How does a binder grip a helix that mixes acidic side chains with small, nonpolar ones? Carboxylates need water or polar partners, while alanines offer little surface unless something fits closely over them. That was the problem posed by this site on an anti-sigma factor from Mesorhizobium sp., and the binder was a nanobody. All structures and binding effects here were computed, not measured.

Target sequence: MWVAGVIRPVLAQALQTVESGKEIELAGISDRFRAIATFRNDKQDLCREFEVDSQDRSTAMSVACRSGDEWRVSFAVVAPGDAGGYAPASSTEALDAYLSAIEAGAPMSAEEEVKALDEIRQKDRK

Starting nanobody: QVQLVESGGGSVQAGGSLRLSCAASGRTDNINFMAWFRQAPGKERENVAVIAVEGGKKYYAESVKGRFTISRDNAKNTVYLQMNSLKPEDTAVYYCAAVEIEPYYRGRRKRNYYWGQGTQVTVSS

Numbering runs sequentially along each chain and follows no antibody scheme. In the starting model, the nanobody's Phe33 lay across Glu93, Asp96 and Ala97 of the target helix. CDR2 met the Glu93 end, framework residues covered target Ala101, and CDR3 arginines paired with target acids, including Asp96. Each mutant was compared with the baseline, meaning the best design up to that point.

The first mutant changed Gly55 to Ser in CDR2, which was predicted to boost binding. The glycine had made no steady contact, whereas the serine hydrogen-bonded to target Glu93. A small hydroxyl donor suits a carboxylate, and that bond probably explains the gain. Ser55 joined the baseline.

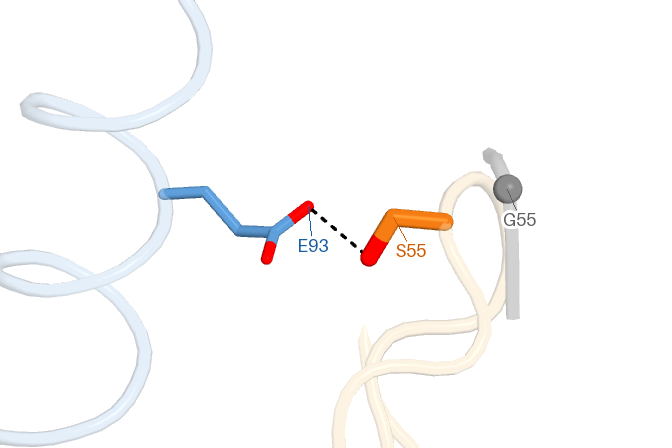
Gly55 to Ser beside target Glu93, with the old side chain in gray, the new one in orange and target residues in blue. Dashes in these pictures mark polar contacts in a single prediction; the description keeps to bonds found in a majority of the models.

With Phe33 to Leu in CDR1 and Val99 to Thr in CDR3, predicted affinity decreased sharply. Phe33 had covered target Glu93, Asp96 and Ala97, and Val99 had rested on target Ser100, but the mutant could not be placed reliably on the target. Either edit, or both, could have been responsible, and neither was kept.

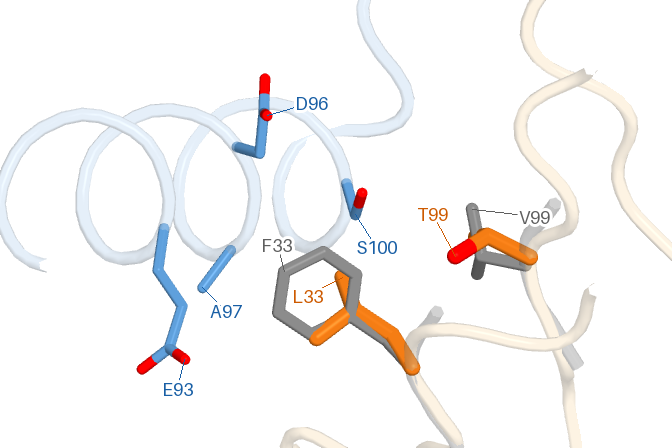
Phe33 to Leu and Val99 to Thr, laid onto the earlier pose, with target Glu93, Asp96, Ala97 and Ser100.

Pairing Phe33 to Trp with Arg106 to Asp in CDR3 left predicted affinity about the same. The indole covered the same helix residues as the phenyl ring, and position 106 made no steady contact before or after. Nearby, binder Val50 gained packing on target Ala97, while binder Tyr59 lost its hydrogen bond to target Glu93. These and other shifts may have balanced out, and the baseline stood.

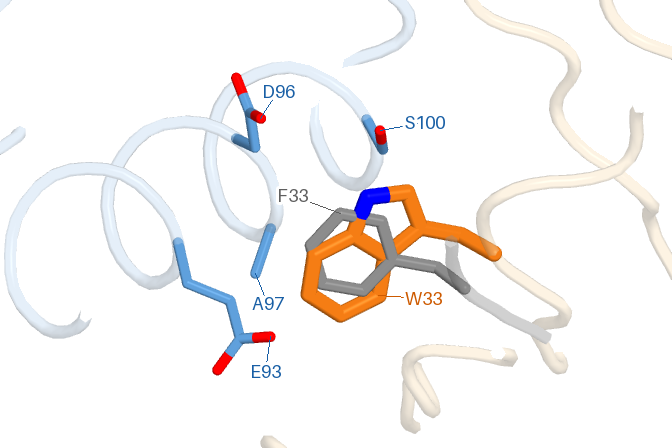
Phe33 to Trp with target Glu93, Asp96, Ala97 and Ser100.

Ala52 to Asp, in CDR2, was predicted to diminish binding severely. The alanine had sat against target Glu93, and the mutant had no dependable binding pose. Forcing one carboxylate against another is the likely reason, although the extra bulk could also have mattered. Ala52 stayed.

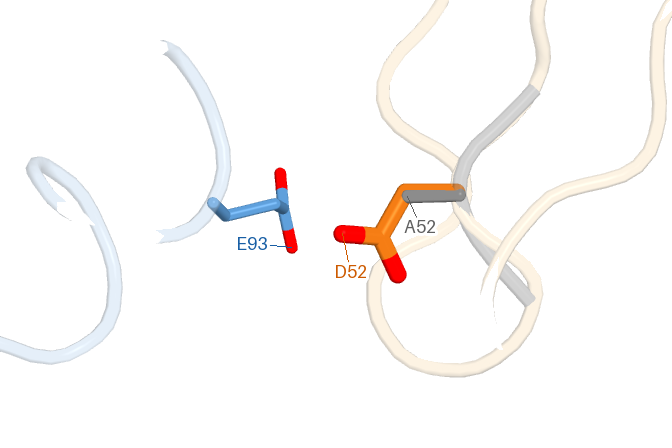
Ala52 to Asp, laid onto the earlier pose, with target Glu93.

When Phe33 went to Tyr, predicted affinity decreased steeply. The edit added only a hydroxyl to the ring lying over target Glu93, Asp96 and Ala97, yet no convincing complex emerged. There may have been little room at the ring's tip, but without a pose that remains a guess. The edit was dropped.

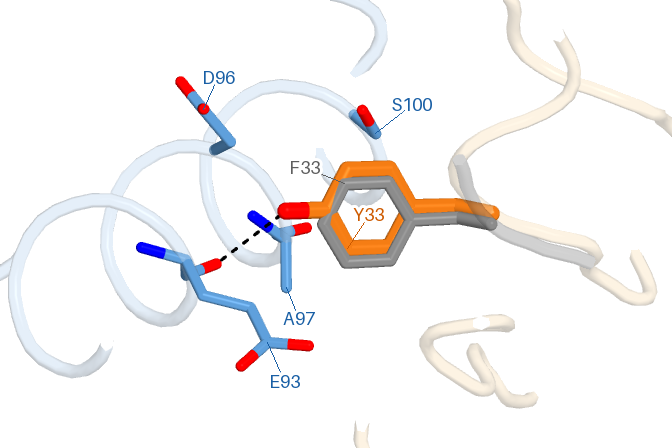
Phe33 to Tyr with target Glu93, Asp96, Ala97 and Ser100.

Phe33 to Trp, this time alone, was predicted to diminish binding greatly. The phenylalanine's packing on the helix gave way to an uncertain placement of the whole binder. Since Trp33 had been tolerated alongside Asp106, its effect apparently depended on context, and size alone cannot explain it. The contacts did not reveal how Asp106 compensated. Phe33 remained in the baseline.

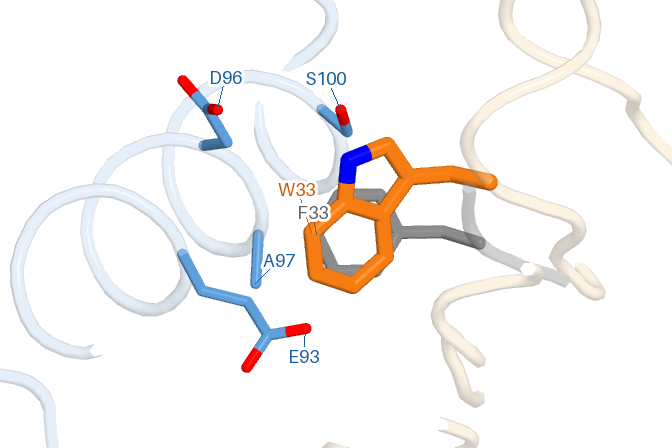
Phe33 to Trp as a lone edit, with target Glu93, Asp96, Ala97 and Ser100.

Changing Arg106 to Tyr increased predicted affinity. The arginine had paired with target Glu23 in the starting model, but it had no steady partner in the baseline, and the tyrosine found none either. Instead, binder Tyr104 gained packing on target Pro107, and binder Arg111 on target Ser100. The benefit was presumably indirect, perhaps through the way CDR3 settled. Tyr106 was carried forward.

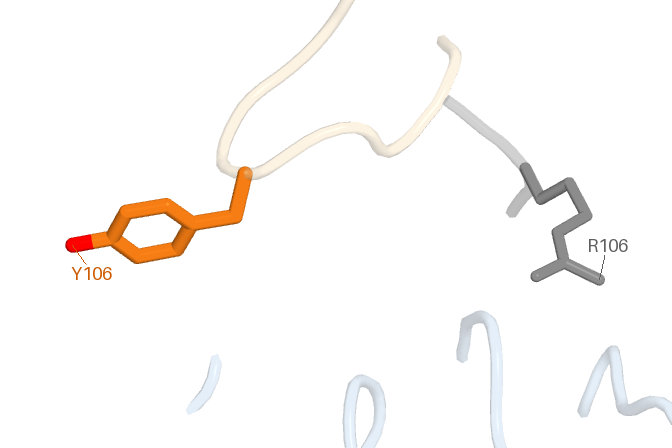
Arg106 to Tyr, with the old binder laid onto the new pose and no target residue close enough to draw.

Together, Lys57 to Val in CDR2 and Arg111 to Phe in CDR3 were predicted to boost binding. The lysine had only grazed target Glu93, while the valine packed on both Glu93 and Ala94. Phe111 gave up the arginine's salt bridge to target Asp96 but lay against Asp96, Leu99 and Ser100.

Binder Val50 and Tyr59 also made new packing contacts along the helix, though target Glu93 lost its contacts with binder Phe33, Ala52 and Tyr59. Close nonpolar fit seems to have outweighed the lost polar interactions. Both edits entered the baseline, and their separate shares were unknown.

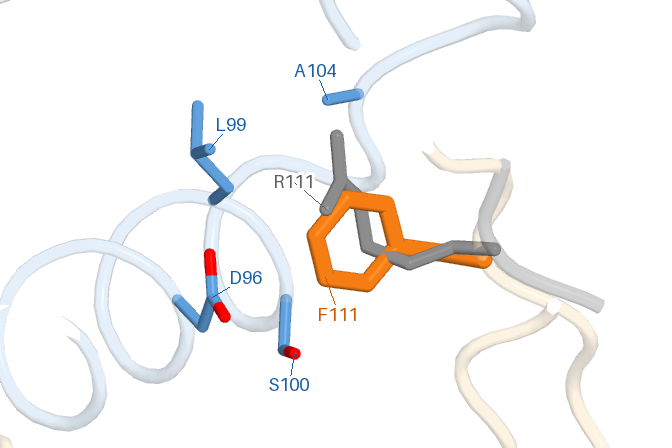
Arg111 to Phe with target Asp96, Leu99, Ser100 and Ala104.

Predicted affinity increased with Phe33 to Asn. By then the ring had covered only target Asp96 and Ala97, and the asparagine traded that packing for a hydrogen bond to target Ser100. Binder Phe111 also reached target Ala104. A compact amide can probably satisfy the serine hydroxyl in a way the earlier replacements could not, although those were tested on a different baseline. Asn33 was kept.

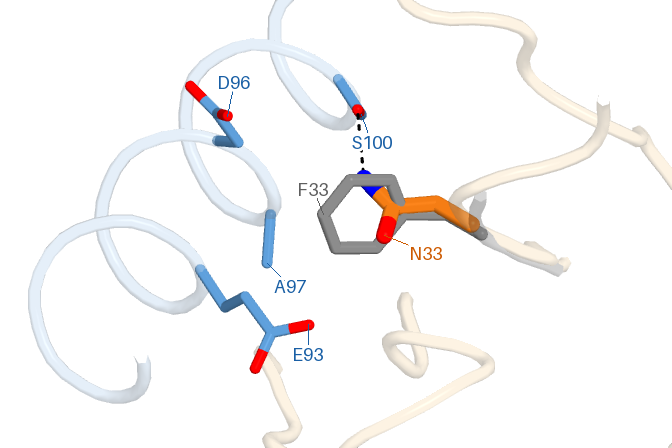
Phe33 to Asn with target Glu93, Asp96, Ala97 and Ser100.

Val99 to Ile made little difference to predicted binding. Both side chains rested on target Ser100, so the extra carbon apparently found nothing new to cover. The baseline retained valine.

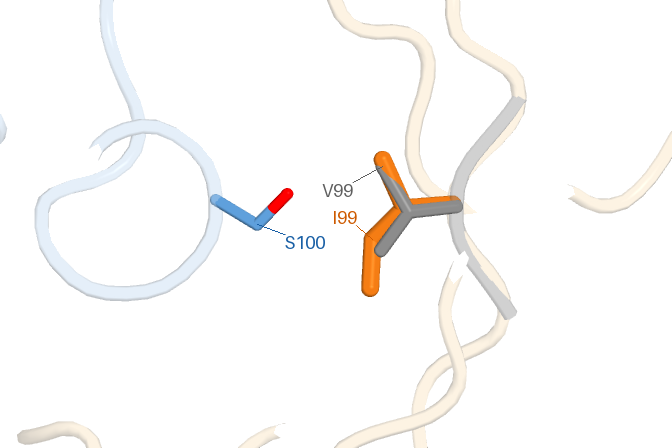
Val99 to Ile against target Ser100.

For Val57 to Arg, predicted affinity decreased. The valine had fitted against target Ser90, Glu93 and Ala94, whereas the arginine touched only Glu93 and formed no salt bridge with it. CDR3 contacts shifted too, with new backbone hydrogen bonds but some lost packing. Like the earlier lysine, a long, flexible cation seemed a poorer match for this shallow patch than a short, branched side chain. Val57 stayed.

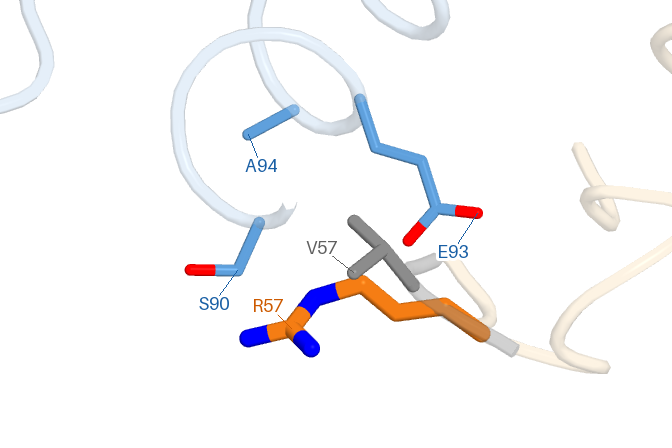
Val57 to Arg with target Ser90, Glu93 and Ala94.

Tyr113 to Phe, in CDR3, left predicted affinity essentially unchanged. Removing the hydroxyl cost a hydrogen bond to the backbone of target Ser100, but the ring still packed on Ser100 and Glu103. Either the ring did most of the work or new contacts from binder Arg108 to target Ile36 and Ala37 made up the loss. The edit was not adopted.

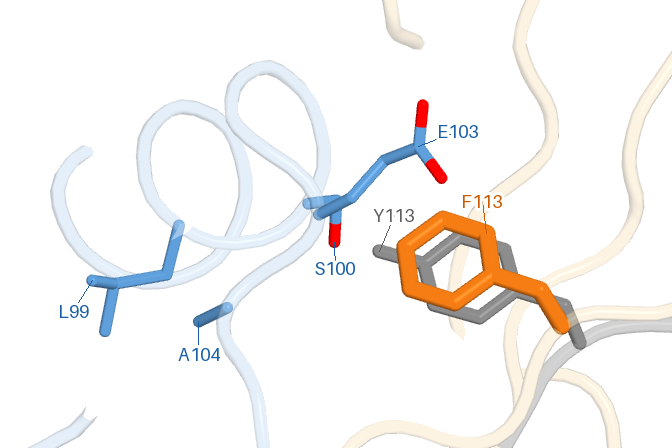
Tyr113 to Phe with target Leu99, Ser100, Glu103 and Ala104.

Swapping Glu54 to Lys in CDR2 had no appreciable effect on predicted binding. The glutamate had been close to the like charge of target Glu93, but the lysine only brushed that residue and made no salt bridge. Water may already have screened the repulsion, leaving little to gain. Glu54 remained.

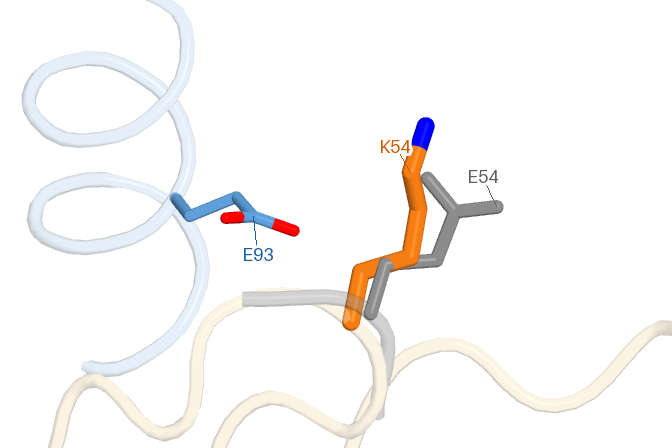
Glu54 to Lys near target Glu93.

With Asn32 to Asp in CDR1, predicted affinity held roughly level. Neither residue contacted the target steadily, which probably explains why an added acid was tolerated here but not at position 52. The baseline was unchanged.

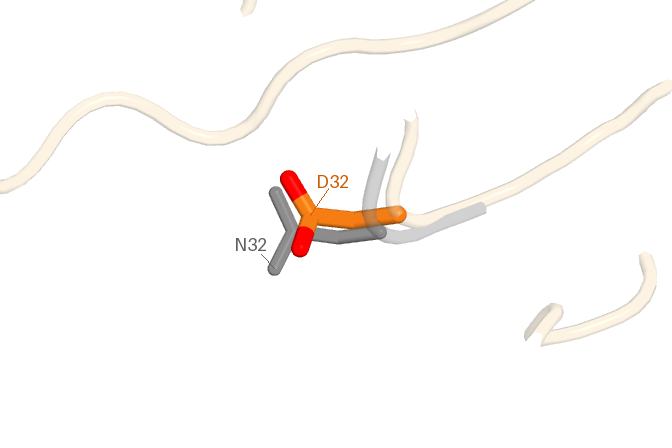
Asn32 to Asp, with no target residue close enough to draw.

Lys110 to Tyr, in CDR3, was predicted to leave binding much as it was. The lysine had packed on target Ala106, and the ring extended that contact to Pro107. However, binder Tyr104 lost its own contact with Pro107, and some packing on the helix disappeared, so the gains and losses may have cancelled. Lys110 was retained.

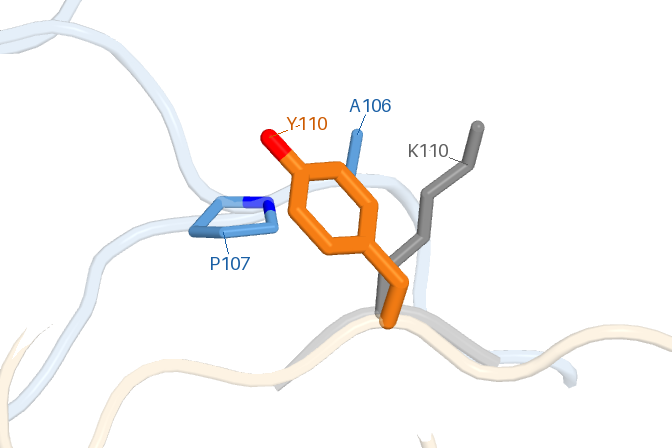
Lys110 to Tyr with target Ala106 and Pro107.

The best design overall carried Phe33 to Asn, Gly55 to Ser, Lys57 to Val, Arg106 to Tyr and Arg111 to Phe. Its interface was modelled with confidence, and its predicted affinity was far above that of the starting nanobody.

Final nanobody: QVQLVESGGGSVQAGGSLRLSCAASGRTDNINNMAWFRQAPGKERENVAVIAVESGVKYYAESVKGRFTISRDNAKNTVYLQMNSLKPEDTAVYYCAAVEIEPYYYGRRKFNYYWGQGTQVTVSS

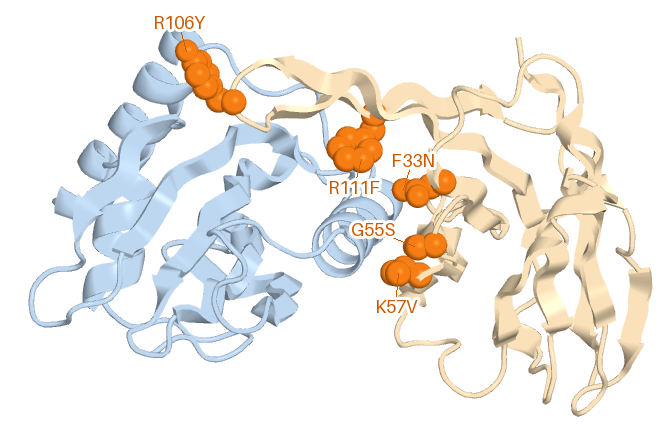
The final complex, with the target in pale blue, the binder in pale orange and the side chains that differ from the start as orange spheres.

For this target, the predictions favored close nonpolar packing along the helix, with a few well-placed polar partners. On the binder, that meant compact Val57 over target Ser90, Glu93 and Ala94, and aromatic Phe111 over target Asp96, Leu99 and Ser100, a pair tested together. Short hydrogen-bonding side chains suited position 55, facing target Glu93, and position 33, facing target Ser100. Valine or isoleucine served at 99, either tyrosine or phenylalanine at 113, and tyrosine at 106 helped without steady contact.

Binder Phe37, Val50 and Tyr59 covered the surface around target Ala97 and Ala101, while binder Arg45 and Arg109 formed salt bridges to target Glu103 and Asp96 respectively, though none of these positions was varied. The predictions argued against an acid at binder position 52, a lone change to a larger aromatic at 33 and a long cation at 57. Adding positive charge near target Glu93 brought no predicted gain when it formed no salt bridge.